# Substitutions in a Nanobody Against Cas6

The target was the CRISPR endoribonuclease Cas6 from *Thermocrinis*.

Target sequence: MPVLVELSFRLKEVPEVLYPADVHGLFFNLFEESIAERLHREPKKPFSIKGFSLENSTLRLELALLEDKLYPALIHGYYFPKRDLHLRGIALNPIKGKGLKEKKALSYQELLETEPHRKLQMEFFSPTAFNRFKFDYPLPEPHLVFYNLASRWNTFSEIPIEISETEILKNTMVYEFEGATQEFVIDQKLKRVGFVGRVVFLVKDPEVAKKLSVLALFSNFAGVGIKTTMGMGAVKASLKGAIQRSSPEN

Starting nanobody, numbered sequentially along the chain: QVQLVESGGGLVQPGGSLRLSCVASGFPPGIFRYSAMGWFRQAPGKEREGLSRIGPRGFIYTSYSDSVKGRFTISRDNAKNTVYLQMNSLKPEDTAVYYCARRKYPPVYGGEFDYWGQGTQVTVSS

Backbone model:
């Protein structure tokens, strides 16, 4: 079951700099060694990091889990860490009581019950890019976005969504587009370029609109594109223009 | 080229209030909201002091230095490419030139701000 979680930590002191790679390392240290080793080995990661903030020595990490067994393991590791937790060499502790918050949970079955919509809005609020041959491609073309989502959906859901890049391309257009490319600094030596902005996709065929509506809502958990485990490809999707099968109205 | 212009400074009595504005221009359309912003001040003969920071969309945060926490509030209006500093309960020690600044690369916390405004004078005296 996809779940969106916020974790809060108290830092002993505030670092001068904090990179996404540091937060990624912290996430792995919340798990038992066997689970962390499995997550390292998996070619498609069953989680995404949506973002983080640091305010008044409090780190807030927003993440999604795409696999049922990870959530109980995360809860356990957050409240009962097997090792001292550090970030940039600074000790940090869970916040007792409300330091772990479930923000949203939807099963794959609940997501499949999504009503089809013709207009799918996505805000790409962290840089989003795709692997394309030997380089990153930083534009959110419909087939790149939705085929990436379908591939991840089919990895973690028991019920596949069958759709090809060609089907998406033939049935989906960019209706509204606002944004630009932006650099994303992963660590001191590594940065990537991706898209930030807002896109409205207009979907022509009702059968395709059903599939893409499900995938759009799934993206609120999974993110889109490369390095979703580092905070790239964090999106907010919403649906507009519900399809009414027998409505004679315009 | 990115430009930041502060306004709303002036002379105010102790205990008074001011609202500073920082208008950004030269950003590509829709990009301002993905920039982290901050407010700073510098009094004559002193080093520049960080006051408050506001995170971009997607990495939402606000932070305040101990000297202004509870008295100052940072906010933003992304449709107007503007960040604000509401300053309440002003003291003579708040007399300084106030600057806004932009950080280019979210979600990195800390590090350097790469664009600075020219500043606006705030004077708190009876």

All structures and outcomes described here were predicted by computation rather than measured.

## Trial 1: Y34W

Binder Y34, in CDR1, hydrogen-bonded to target E123 and lay against F125, V196 and G197. The Y34W variant ranked lower than the starting design, which remained the baseline. It had no reliable binding pose, perhaps because tryptophan is bulkier and lacks tyrosine's hydroxyl.

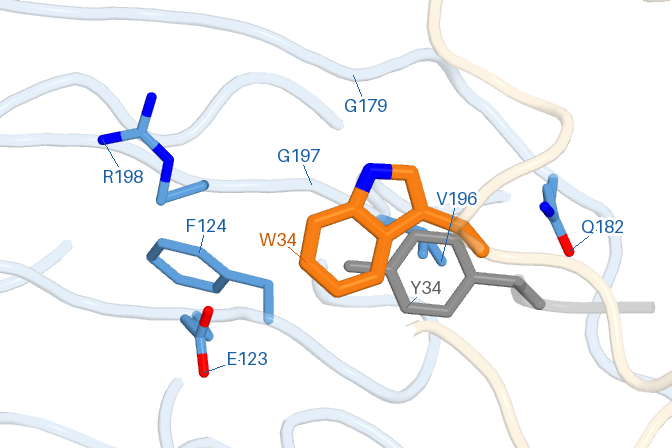
Y34W near target E123, V196 and G197, with the old side chain gray, the new one orange and target residues blue. In every panel, a dashed line is a polar contact in that particular model; a bond that most other predictions lack is treated as absent in the text.

## Trial 2: G58T and I60E

In CDR2, G58 grazed target K50, G51 and F125, while I60 brushed target S53. Together, G58T and I60E were predicted to improve binding, and both entered the baseline.

In a shifted pose, T58 rested on target F125 and E60 made a backbone hydrogen bond with target R60. Binder R53 gained a salt bridge to target E55, although Y105 left target E183 and V185. Threonine may have supplied packing surface that glycine lacked, but neither substitution was tested alone.

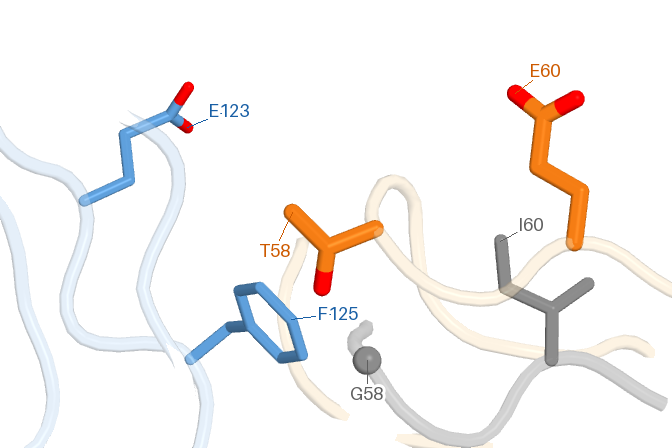
G58T and I60E with target E123 and F125.

## Trial 3: Y61A and P106R

Y61 in CDR2 contacted target S53 and E55, and P106 in CDR3 sat against target P20 and F184. Combining Y61A with P106R was expected to reduce affinity greatly. No dependable pose emerged. Removing an aromatic ring or placing a charge beside nonpolar residues could each have been responsible.

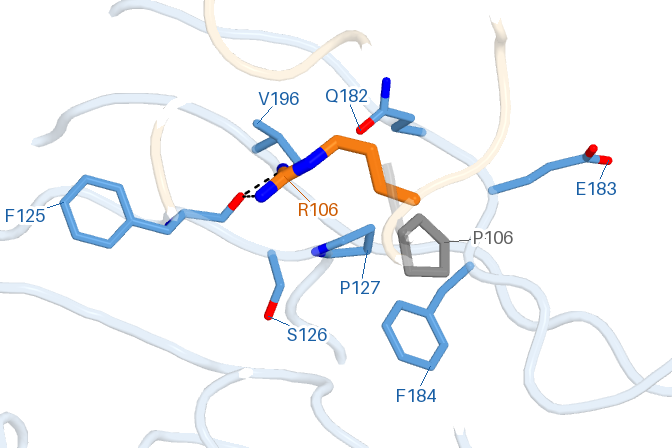
P106R near target P127, Q182 and F184.

## Trial 4: F59Y and P106F

F59 in CDR2 lay across target G51, F52, S53, R60 and E62, while P106 touched target P20 and F184. With F59Y and P106F, the design ranked lower than the baseline.

Y59 kept target G51 and F52 and hydrogen-bonded to the G231 backbone, while F106 met target P127, Q182 and F184. Binder R53 lost its salt bridge and E60 its hydrogen bond. The new contacts apparently did not repay those lost.

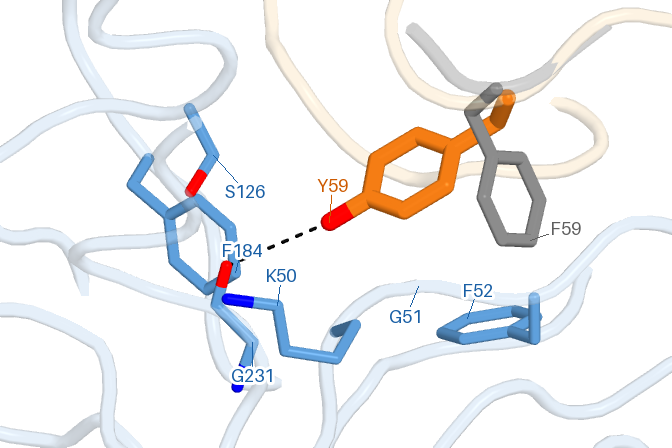
F59Y near target G51, F52 and G231, with the old binder laid onto the new pose.

## Trial 5: P28N and P107K

P28 in CDR1 rested on target A180, and P107 in CDR3 only skimmed target F52. P28N with P107K was predicted to impair binding severely. The binder could not be placed with confidence. Proline restricts the backbone, so either substitution may have loosened a useful loop shape.

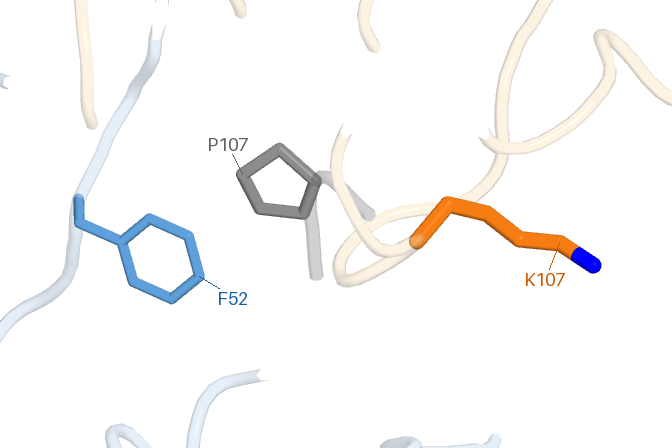
P107K beside target F52.

## Trial 6: F59Y and Y109W

F59 covered the target strands around F52 and R60, while Y109 in CDR3 contacted target V14, P15 and L54. The variant carrying F59Y and Y109W ranked far lower. Without a reliable pose, crowding by either enlarged side chain was only a possible explanation.

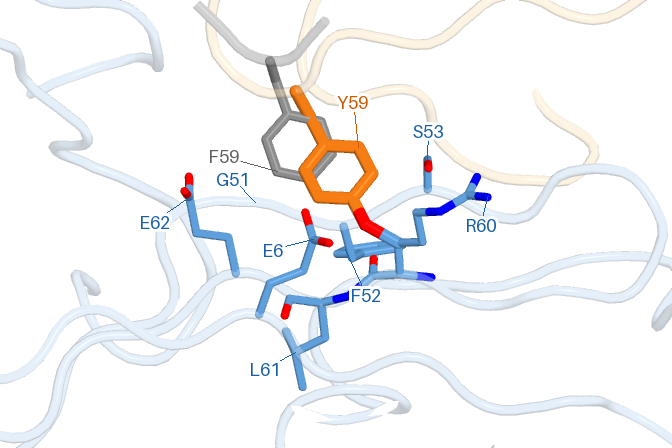
F59Y among target G51, F52, S53, R60 and E62.

## Trial 7: F59N

F59N alone replaced the ring spanning target G51, F52, S53, R60 and E62. Affinity was expected to fall sharply, and no convincing pose was found. Small, polar asparagine probably could not reproduce phenylalanine's broad contact with these strands.

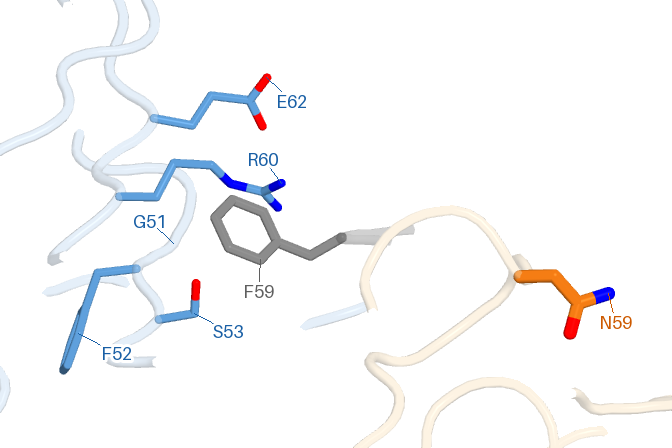
F59N near target F52, S53 and R60, with the variant laid onto the earlier pose.

## Trial 8: Y61R

Y61R changed the CDR2 tyrosine lying against target S53 and E55. It ranked far below the baseline and gave no trustworthy pose. Although arginine might have paired with E55, this result, like the one involving Y61A, suggested that the aromatic ring suited the site better.

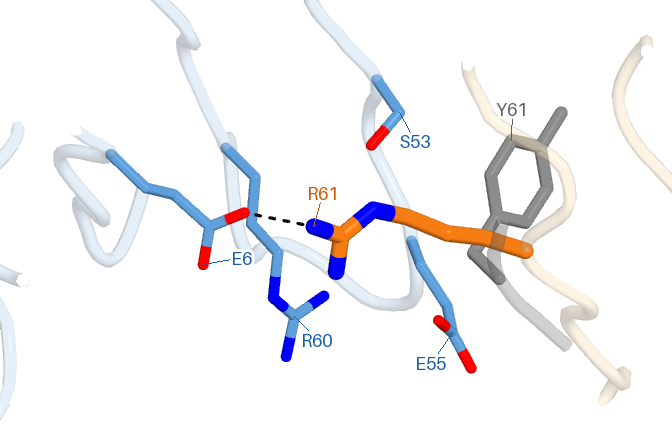
Y61R with target E6, S53, E55 and R60.

## Trial 9: Y34R and F59Y

Y34 hydrogen-bonded to target E123 and touched F125, V196 and G197, while F59 lay over the strands around target F52. Y34R with F59Y was predicted to impair binding greatly, leaving the pose uncertain. Loss of the Y34 ring was a plausible cause. F59Y had now appeared in three lower-ranked pairs, but never alone.

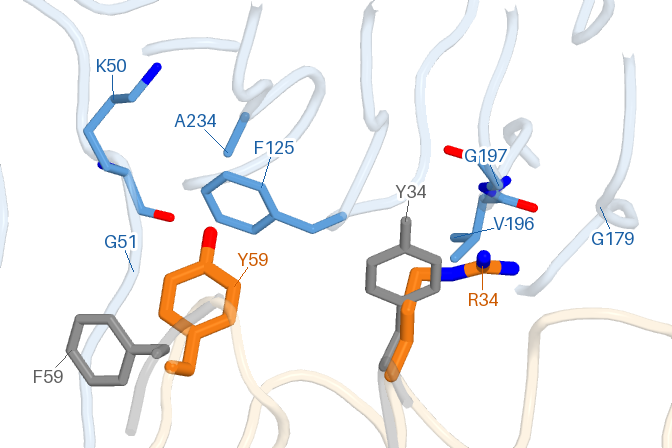
F59Y and Y34R near target G51, F125 and V196, with the variant laid onto the earlier pose.

## Trial 10: R103Q and F113Y

Neither R103 nor F113, both in CDR3, made steady contact with the target. R103Q with F113Y ranked higher, and both were carried forward.

The new residues made no steady contact either, but the pose shifted. Binder I31 reached target A180, Y34 made a backbone hydrogen bond with target Q182, and R57 settled against target E123. Binder R53 lost its salt bridge. The effect was presumably indirect, since contacts at the substituted positions did not explain it.

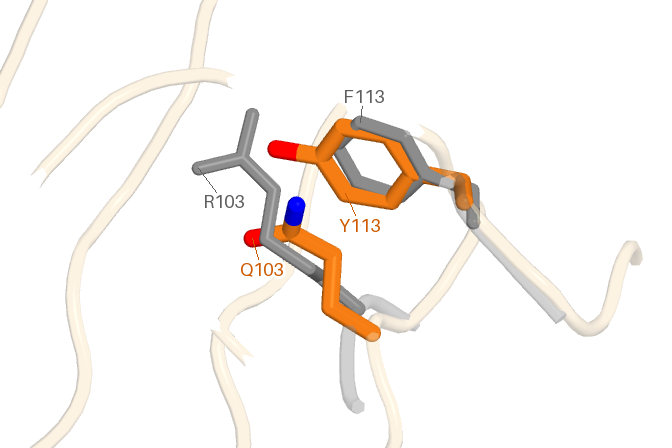
R103Q and F113Y, with the old binder laid onto the new pose and no target residue close enough to draw.

## Trial 11: V108G

V108 in CDR3 shared a backbone hydrogen bond with target L18 and nestled against L18, Y19, P20 and F52. V108G was expected to enhance affinity greatly and joined the baseline.

G108 only brushed target F52, S53 and L54, but the binder repositioned. P28 regained target A180, I31 reached target Q182, and R33 formed a salt bridge with target E178, while Y34 and R57 gave up some contacts. Glycine's small size and flexibility may have allowed a better overall fit at the cost of local packing.

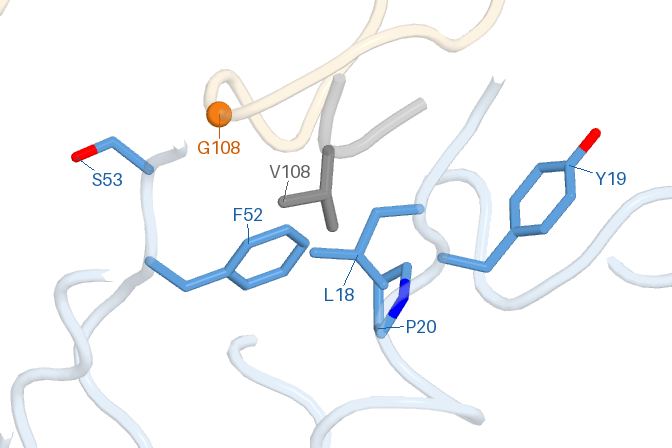
V108G near target L18, Y19, P20 and F52.

## Trial 12: R57G and Y109R

R57 in CDR2 formed a salt bridge with target E123. Y109 lay among target V14, P15, V17, L18 and L54 and hydrogen-bonded to the P15 backbone. R57G with Y109R ranked far lower.

In a shifted pose, G57 merely grazed target F125. R109 gained a salt bridge to target E16 and hydrogen bonds along that loop's backbone, but lost tyrosine's nonpolar contacts. That loss, the missing E123 bridge at position 57, or both probably outweighed the gains.

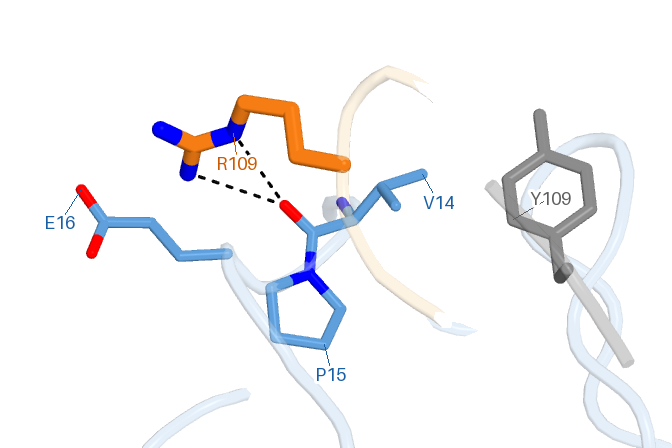
Y109R with target V14, P15 and E16, with the old binder laid onto the new pose.

## Trial 13: P106V

P106 now fitted against target P20, F52 and F184. P106V was predicted to impair binding strongly. Valine made only glancing contact with target F125, S126, P127 and F184, and binder F59 slipped off target S53 and R60. Nonpolar character alone seemed insufficient, with proline's ring probably shaping the loop to fit this patch.

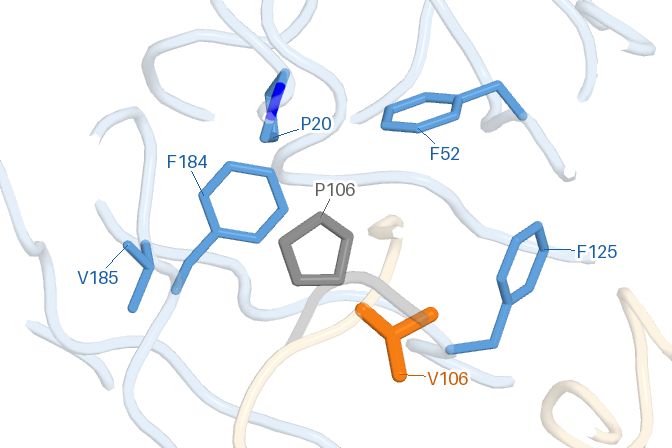
P106V near target P20, F52 and F184.

## Trial 14: R53S

Binder R53, in CDR2, made only light contact with target L54. R53S was expected to reduce affinity substantially. Serine had no steady target contact, while I31 lost target A180 and Q182, and F59 lost target E62. Arginine's own contact did not explain so large an effect, and it may instead have supported the binding loops.

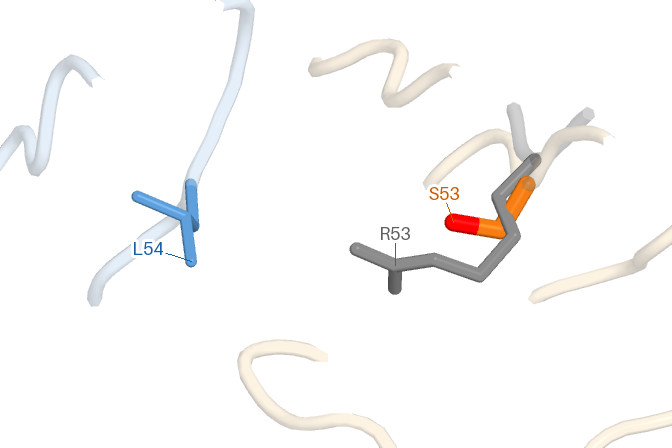
R53S beside target L54.

## Trial 15: Y34K and T58M

Y34 still engaged target E123, F125, V196 and G197, and T58 also leaned on target F125. The pairing of Y34K and T58M ranked far lower, with no reliable pose. Methionine may have crowded F125, but the result also fitted a preference for tyrosine at position 34.

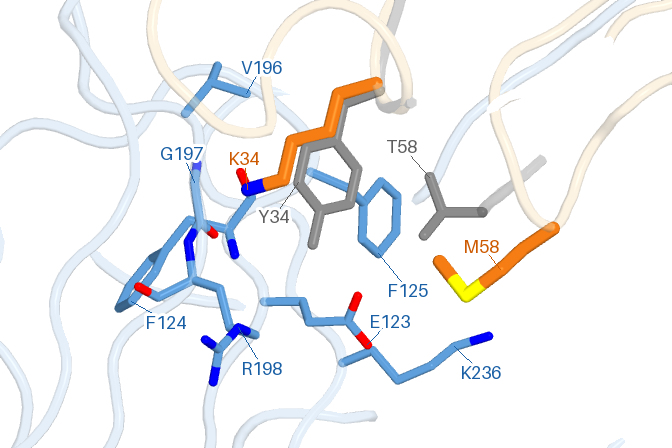
T58M and Y34K near target E123, F125 and V196, with the variant laid onto the earlier pose.

## Trial 16: R102N and P106Y

In CDR3, R102 hydrogen-bonded to target Q182, and P106 contacted target P20, F52 and F184. R102N with P106Y was predicted to impair binding severely. N102 had no steady contact, and Y106 only skimmed target P127 and F184. Either loss could have contributed.

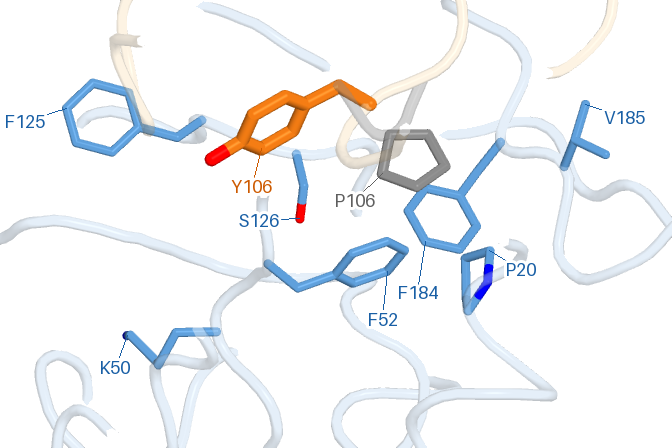
P106Y near target P20, F52 and F184.

## What the predictions favor against Cas6

The best design came from trial 11 and ranked far higher than the start. It carried G58T, I60E, R103Q, V108G and F113Y, and its interface was confidently predicted.

Final sequence: QVQLVESGGGLVQPGGSLRLSCVASGFPPGIFRYSAMGWFRQAPGKEREGLSRIGPRTFEYTSYSDSVKGRFTISRDNAKNTVYLQMNSLKPEDTAVYYCARQKYPPGYGGEYDYWGQGTQVTVSS

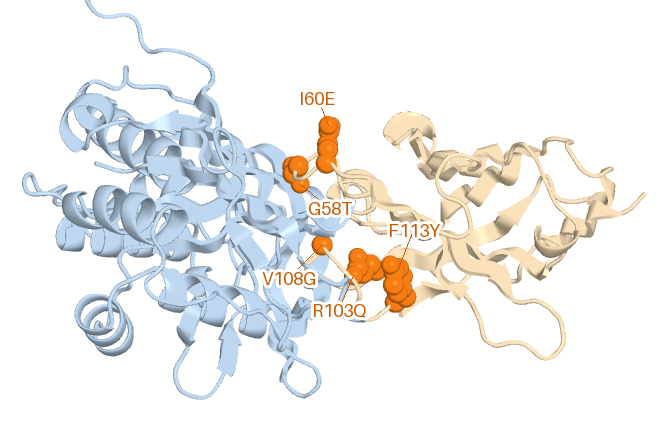
The final complex, with the target pale blue, the binder pale orange and side chains that differ from the start as orange spheres.

The predictions favor an interface carried by ring-shaped side chains. These are tyrosine at 34 for target E123 and F125, phenylalanine at 59 and tyrosine at 61 for the strands around target S53, and proline at 106 for target P20, F52 and F184. Tyrosine at 109 appears to suit the nonpolar residues around target P15, although it was never changed alone. Binder I31 and Y105 add untested packing near target Q182, while R33, R57, K104 and E112 form salt bridges with target E178, E123, E183 and K191, respectively.

The predictions also favor glycine at 108, arginine at 53, and the pairs T58/E60 and Q103/Y113, even though several of these residues make little or no target contact. They disfavor trading the interface aromatics for charged or small side chains, enlarging Y34 to tryptophan, and replacing P106.